# Mutating a minibinder against an ArsR-type helix-turn-helix protein

The target is an HTH arsR-type domain-containing protein from candidate division MSBL1.

Target sequence: MPKEWVKETPKEDHRVISRALENPLRRKIMKFIGLESEKKLEEIIENFDLHASEAKTHMSYLEEAEIVEKTDEDTSTYKLASIGRNYLKNVENV

Starting minibinder: SEEEEEELEYSAIFVRPNAADKLDYIEENAEKFGIKDFSKINEFKRRLREILELIENDDYEKAKELAEKLLDEISEYIEELKEKLNQ

Folding the sequences together gives this model.
């Protein structure tokens, strides 16, 4: 059986991450969440004056890339995952 | 080694959006900076696309090299713009 679906390929992960980071609003959302805090979807909507569907789409891209993760399955509260924290630390050090 | 290659890959994919972030800053403040000739900004954008193509073709060493150079050049340009604004 072919194994293309099980192969670990850095370029597929890197493409998903790159796509998520292409959008400047998503990069600003990451900075708003911050390294050691969490933000609710409602806080993100209010801070950036977004429609709810627009915000959900942005968070979906960040979540798919494993840049953010939810803090509770029953809420829309987000924190940066390790990929997101590594990106933000690199931005601050440059 | 595999660890070095993975570090190079992550470095390449993170440095490029850093450069893009700084370029976005320039564009968002272009009027404040008095920018009338966008040729330099357009060249930076072309280089961002070139770096993305290198990442997509697994040329992470060159992608990282070009992204670091681009980030440095954009940062220098920002300092030049700020210096002119203070005159």
């Amino acid at each position: 059986m072919p194994k293309e679906w099980v192969k670990e390929t850095p370029k597929e992960d890197h493409r998903v991450i790159s796509r998520a980071l292409e959008n400047p609003l998503r990069r600003k959302i990451m900075k708003f969440i911050g390294l050691e805090s969490e933000k609710k979807l409602e806080e993100i909507i209010e801070n950036f004056d977004l429609h709810a569907s627009e915000a959900k789409t942005h968070m979906s891209y960040l979540e798919e890339a494993e840049i953010v993760e939810k803090t509770d399955e029953d809420t829309s509260t987000y924190k940066l995952a390790s990929i997101g924290r590594n990106y933000l630390k690199n931005v601050e050090n440059v | 080694s595999e660890e070095e290659e993975e570090e190079l890959e992550y470095s390449a994919i993170f440095v490029r959006p850093n450069a893009a972030d700084k370029l976005d800053y320039i564009e968002e403040n272009a009027e404040k900076f008095g920018i009338k000739d966008f040729s330099k900004i357009n060249e930076f954008k072309r280089r961002l696309r070139e770096i993305l193509e290198l990442i997509e073709n697994d040329d992470y060493e060159k992608a990282k090299e070009l992204a670091e150079k681009l980030l440095d050049e954009i940062s220098e340009y920002i300092e030049e713009l700020k210096e002119k604004l203070n005159q």

All structures and effects on binding described here are computed predictions, not measurements.

## Helix 1 and its partners on the target

The first mutant changes binder glutamate 6 to arginine, at a helix 1 position with no steady target contact. Predicted affinity is essentially unchanged, so the starting sequence remains the working design. The arginine finds no partner either, which probably explains why reversing the charge matters so little in this pose.

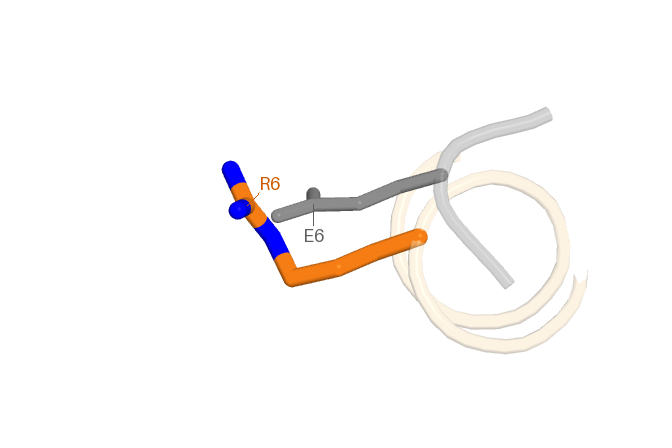
Glutamate 6 to arginine, with the old side chain gray and the new one orange; target residues, blue in close-ups, are too distant to appear here. These views use one predicted model apiece and draw its polar contacts as dashes; the description keeps to bonds found in a majority of the models.

Next come aspartate 21 to isoleucine and aspartate 58 to asparagine. Binder Asp21 forms salt bridges with target Arg27 and Lys31, while Asp58, in a loop, pairs with target Lys11. The mutant ranks worse and is dropped. It has no reliable modelled pose. Removing acids that face basic residues is a plausible cause, though neither mutation can be singled out.

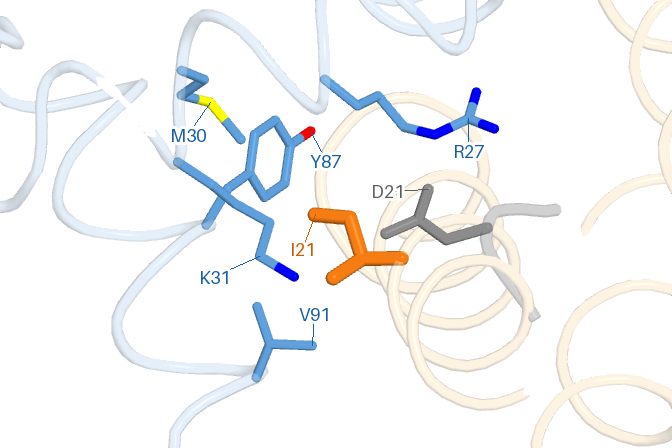
Aspartate 21 to isoleucine, near target Arg27, Lys31 and Tyr87.

Another mutant pairs phenylalanine 14 to histidine with aspartate 24 to serine. Binder Phe14 rests against target Leu21, Ile83, Asn86 and Tyr87, and Asp24 pairs with target Arg27. The result is a predicted loss, and neither mutation is kept. The binder cannot be placed with confidence. A more polar ring on a largely hydrophobic patch could be responsible, as could the missing charge.

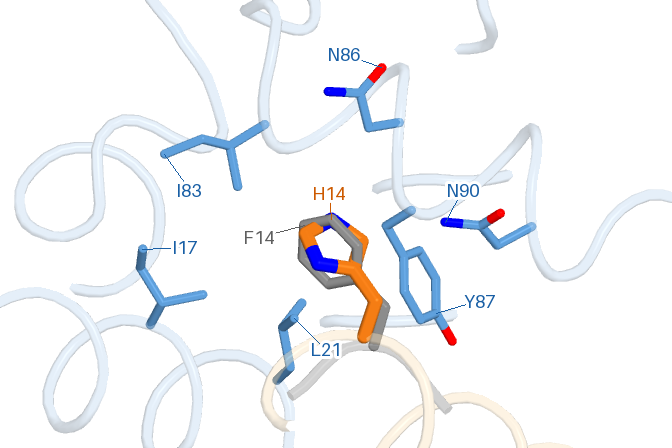
Phenylalanine 14 to histidine, among target Leu21, Ile83, Asn86 and Tyr87.

Alanine 20 to tyrosine enlarges a binder residue that only grazes target Arg27. The modelled interface deteriorates, so the alanine stays. No dependable pose emerges, but a large, rigid ring may be hard to accommodate here.

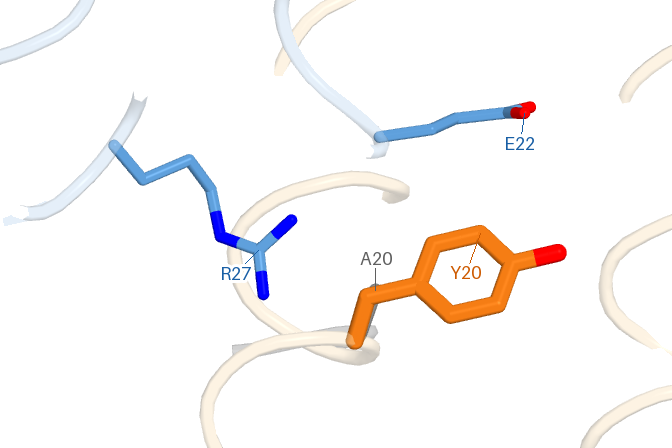
Alanine 20 to tyrosine, beside target Glu22 and Arg27.

The same position is changed again, alanine 20 to tryptophan, together with glutamate 56 to tryptophan. Binder Glu56, in helix 2, lies against target Arg15 and hydrogen-bonds to it through the backbone. Predicted affinity decreases, and the pair is discarded. The pose is again uncertain. This fits a poor tolerance for aromatic rings at position 20, although replacing an acid beside an arginine could also contribute.

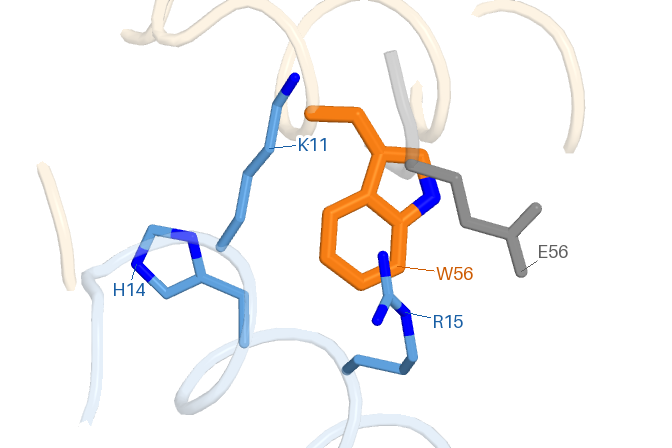
Glutamate 56 to tryptophan, near target Lys11, His14 and Arg15.

## Helices 2 and 3 and the hydrophobic patch

Glutamate 68 to glutamine neutralizes a residue in binder helix 3 that has no lasting contact with the target. The mutant ranks about level with the working design and is not adopted. Gln68 also stays clear of the target. Binder Lys22 now touches target Val94, with no evident benefit.

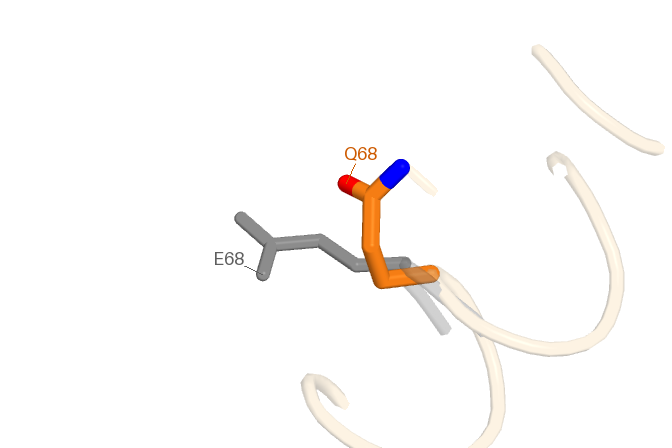
Glutamate 68 to glutamine, with no target residue close enough to draw.

Leucine 52 to valine shortens a helix 2 side chain that just brushes target Ser18 and Glu22. This brings a predicted loss, and the leucine is retained. The mutant yields no trustworthy pose, and such light contacts hardly explain that. Valine is less favorable in helices and may disturb the binder's own packing.

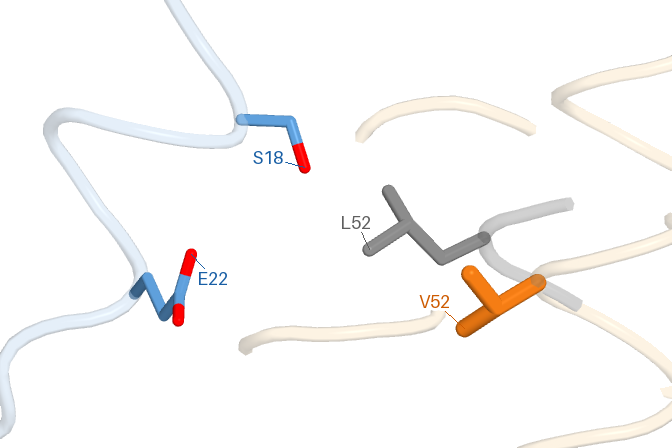
Leucine 52 to valine, near target Ser18 and Glu22.

Glutamate 9 to proline is combined with phenylalanine 14 to tyrosine. Binder Glu9 leans on target His14, and Phe14 occupies the patch around target Ile83 and Tyr87. Predicted affinity holds steady, and the working design stays as it is. Pro9 makes no steady contact. Tyr14 keeps Ile83 and Tyr87 and reaches target Trp5, but leaves Leu21 and Asn86. The patch seems to accept another six-membered aromatic ring, though the two mutations could mask each other.

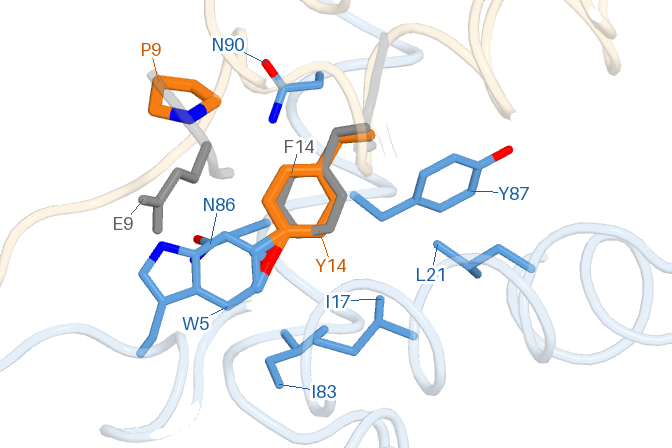
Phenylalanine 14 to tyrosine, made with glutamate 9 to proline, near target Trp5, Ile83 and Tyr87.

Both mutations in the next mutant lie in helix 3: tyrosine 60 to arginine and serine 75 to lysine. Binder Tyr60 packs against target His14 and hydrogen-bonds to it, whereas Ser75 has no regular partner. The modelled interface improves, and this mutant becomes the working design. Arg60 preserves both kinds of contact with His14, Lys75 forms a salt bridge with target Glu92, and binder Lys22 settles against target Val94. The added charge pair may help, but the mutations are not tested separately.

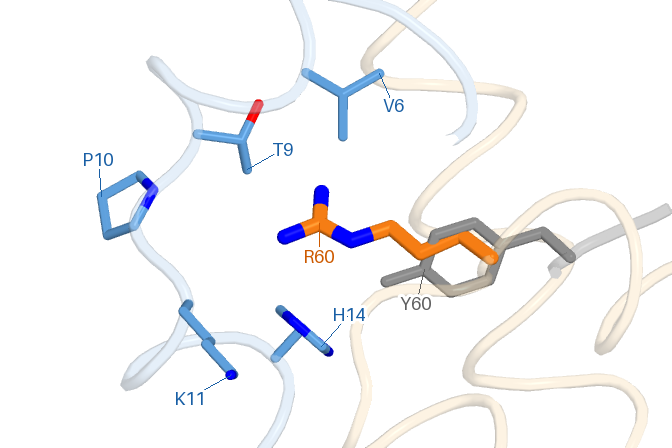
Tyrosine 60 to arginine, near target Pro10, Lys11 and His14.

## The loop at position 58 and the face of helix 1

On this background, tyrosine 10 to leucine accompanies aspartate 58 to isoleucine. Binder Tyr10 is in slight contact with target Ile83, and Asp58 now only skims target Lys11 and His14. There is no clear predicted change, so neither is carried forward. Leu10 meets target Asn86, while Ile58 has no steady partner. Elsewhere, binder Phe14 reaches target Asn90 and binder Ile55 reaches target Arg15. These added and lost contacts may roughly cancel.

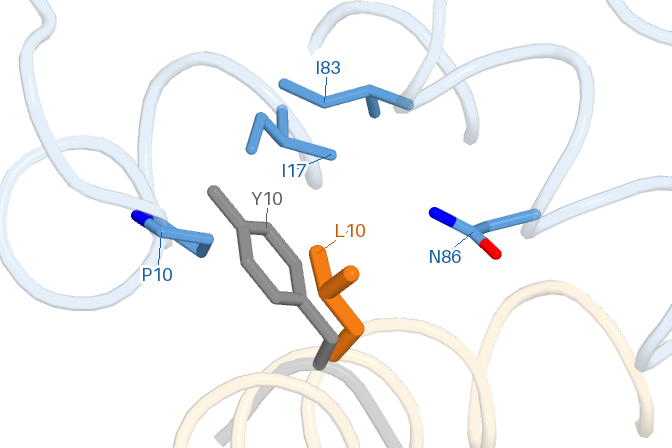
Tyrosine 10 to leucine, near target Ile17, Ile83 and Asn86.

Serine 11 to alanine removes a hydroxyl from a helix 1 residue that does not steadily touch the target. The mutant ranks worse and is set aside. Ala11 makes no lasting contact either, so the contacts leave this result unexplained.

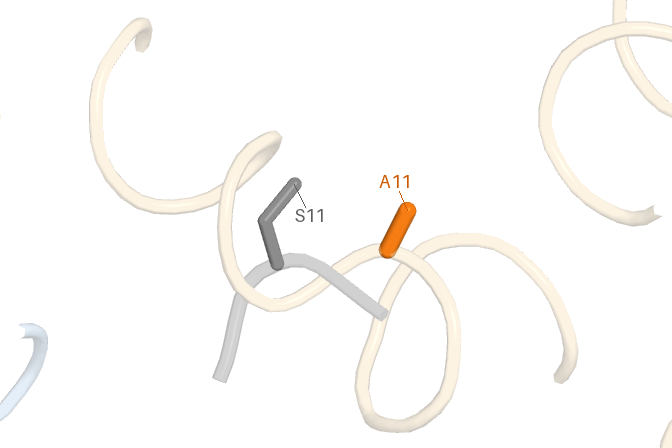
Serine 11 to alanine, with the old binder laid onto the new pose and no target residue near enough to draw.

Phenylalanine 14 to methionine is tried with asparagine 18 to leucine. Binder Phe14 covers its usual patch, and Asn18 touches target Val91 and hydrogen-bonds to the backbone of target Asn90. Predicted affinity falls, and both original residues stay. Met14 holds only target Leu21 and Tyr87, while Leu18 packs against Tyr87, Asn90 and Val91 without the hydrogen bond. The pose shifts, rearranging contacts around target Val94 and breaking the salt bridge from binder Asp21 to target Arg27. The ring, the amide or both may help keep helix 1 in register.

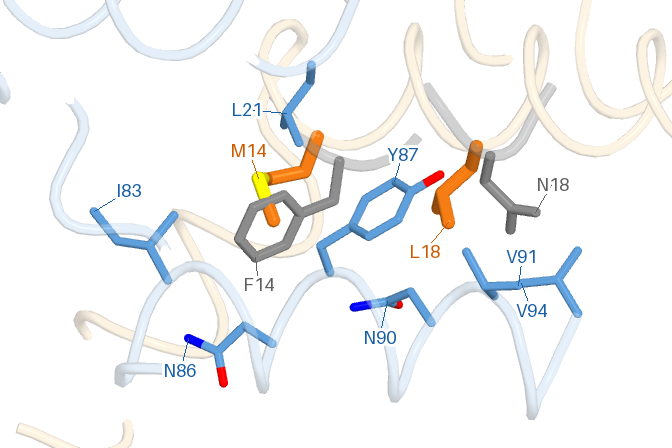
Phenylalanine 14 to methionine and asparagine 18 to leucine, near target Leu21, Tyr87, Asn90 and Val91.

Aspartate 58 to isoleucine now appears alone, replacing the binder acid that skims target Lys11 and His14. It gives a predicted loss and is not kept. Ile58 again finds no partner. Even a loosely held acid may be useful near a lysine, or aspartate may better suit the loop's shape. The comparison also suggests that Leu10 offset this cost in the earlier double mutant.

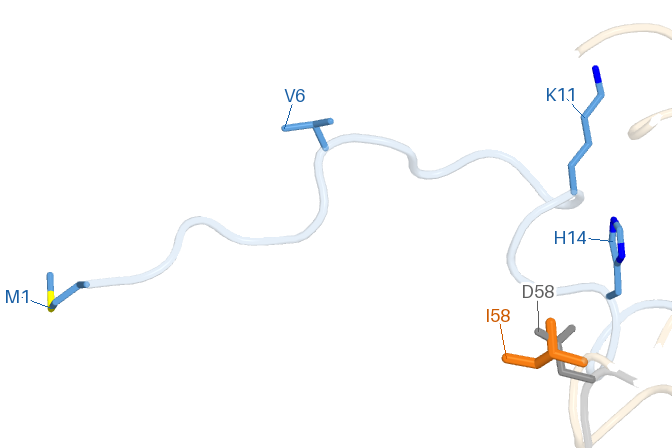
Aspartate 58 to isoleucine, near target Val6, Lys11 and His14.

Proline 17 to alanine and aspartate 21 to glutamate sit one turn apart in helix 1. Binder Pro17 lies against target Leu21 and Tyr87, and Asp21 bridges to target Arg27 and Lys31. Predicted affinity increases, and both mutations enter the working design.

Ala17 keeps the proline's contacts. Glu21 retains the Lys31 salt bridge, packs against Arg27 and adds a hydrogen bond to Tyr87. Farther along the helix, binder Glu3 now pairs with target Lys89, and binder Glu6 hydrogen-bonds to target Ser82. Removing a proline may relax the helix, and glutamate offers the same charge with longer reach, but their shares of the gain are unknown.

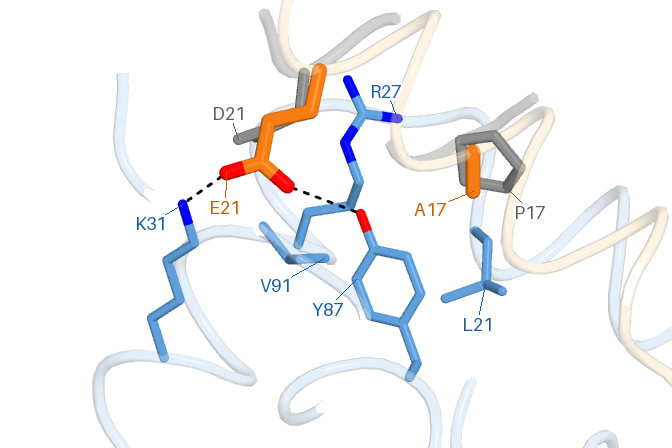
Aspartate 21 to glutamate and proline 17 to alanine, near target Leu21, Arg27, Lys31 and Tyr87.

## Positions facing target Lys11, Ser82 and Glu22

Aspartate 58 to arginine reverses the charge of the binder loop residue, which now rests on target Lys11. The mutant ranks far worse, and Asp58 stays. Arg58 packs against target Pro10 and His14 and hydrogen-bonds to His14, but binder Glu3 and Glu6 lose their contacts with target Lys89 and Ser82. A positive charge near Lys11 may unsettle the whole binder, at a cost that local contacts do not repay.

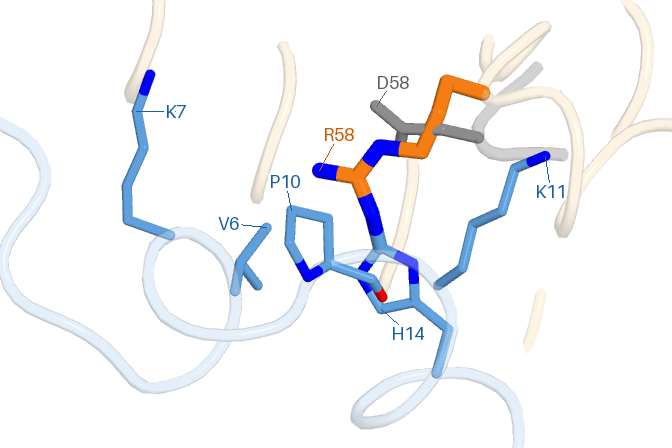
Aspartate 58 to arginine, near target Pro10, Lys11 and His14.

Glutamate 6 to arginine returns in a different setting. Binder Glu6 now packs against target Ser82 and Ile83, with hydrogen bonds to Ser82, Asn86 and the Ile83 backbone. This time the modelled interface deteriorates, and the glutamate is kept. Arg6 trades that network for a salt bridge with target Glu66. The mutation was probably neutral earlier because Glu6 had no contacts to lose.

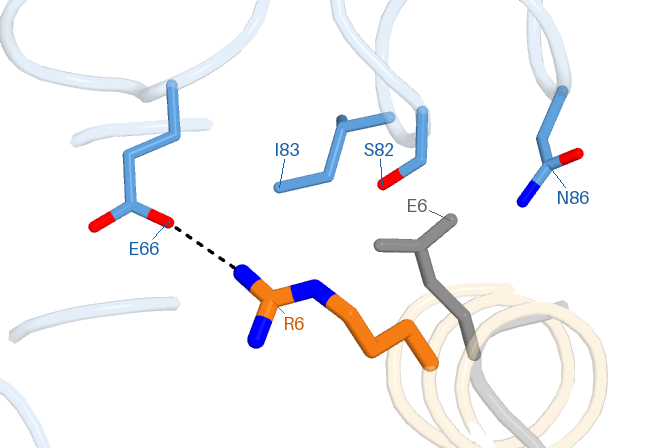
Glutamate 6 to arginine, near target Glu66, Ser82, Ile83 and Asn86.

Alanine 20 to leucine revisits the binder position in marginal contact with target Arg27. The outcome is a predicted gain, and Leu20 joins the working design. It packs against target Glu22, and binder Glu21 forms a salt bridge with target Arg27. A flexible, helix-friendly side chain may fill space that aromatic rings could not, although those were tried before the neighboring changes at positions 17 and 21.

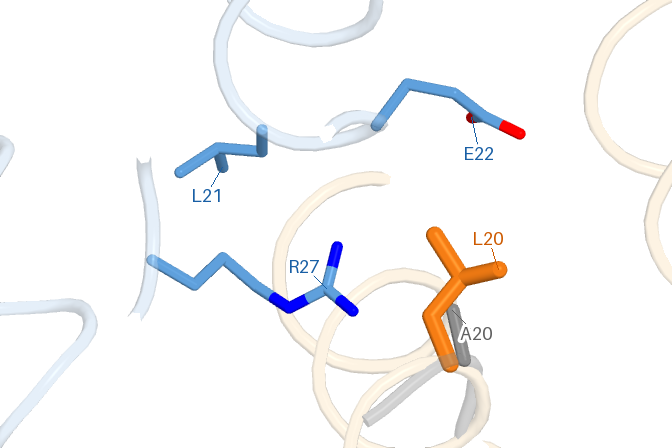
Alanine 20 to leucine, near target Leu21, Glu22 and Arg27.

## The whole interface

This mutant is the best design overall. It carries Ala17, Leu20, Glu21, Arg60 and Lys75, ranks far better than the start, and has a confidently predicted interface.

Final sequence: SEEEEEELEYSAIFVRANALEKLDYIEENAEKFGIKDFSKINEFKRRLREILELIENDDREKAKELAEKLLDEIKEYIEELKEKLNQ

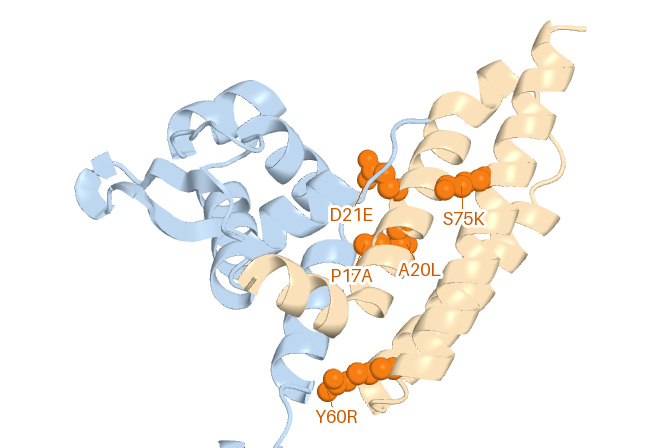
The final complex, with the target pale blue, the binder pale orange and side chains that differ from the start as orange spheres.

The predictions favor a binder whose helix 1 carries most of the interface. At its center, they favor phenylalanine or perhaps tyrosine at position 14, against target Ile83 and Tyr87. Alanine suffices at 17, against target Leu21 and Tyr87, and leucine suits 20, beside target Glu22. Binder Tyr10 and Ile13 extend the packing to target His14 and Ile17, while Asn18 touches target Val91.

Around this center, the modelled interface relies on complementary polar groups. Binder Glu21 and Asp24 meet target Arg27, with Glu21 also reaching Lys31, and Glu6 hydrogen-bonds to target Ser82. Binder Glu3 pairs with target Arg85 and Lys89, Glu28 with Lys28, Glu56 with Arg19, and Arg16 with Glu22, though none of these binder residues is mutated alone. Outside helix 1, the predictions favor aspartate at 58, near target Lys11, and accept arginine at 60, against target His14. The Lys75 salt bridge does not persist in the final model.

The predictions argue most strongly against arginine at binder position 58. They also disfavor isoleucine there on its own, arginine at 6 once that position is engaged, tyrosine at 20, valine at 52 and alanine at 11. Tryptophan at 20, histidine or methionine at 14, and removal of the acids at 21 and 24 look unfavorable too, with less certainty because each comes with a second mutation.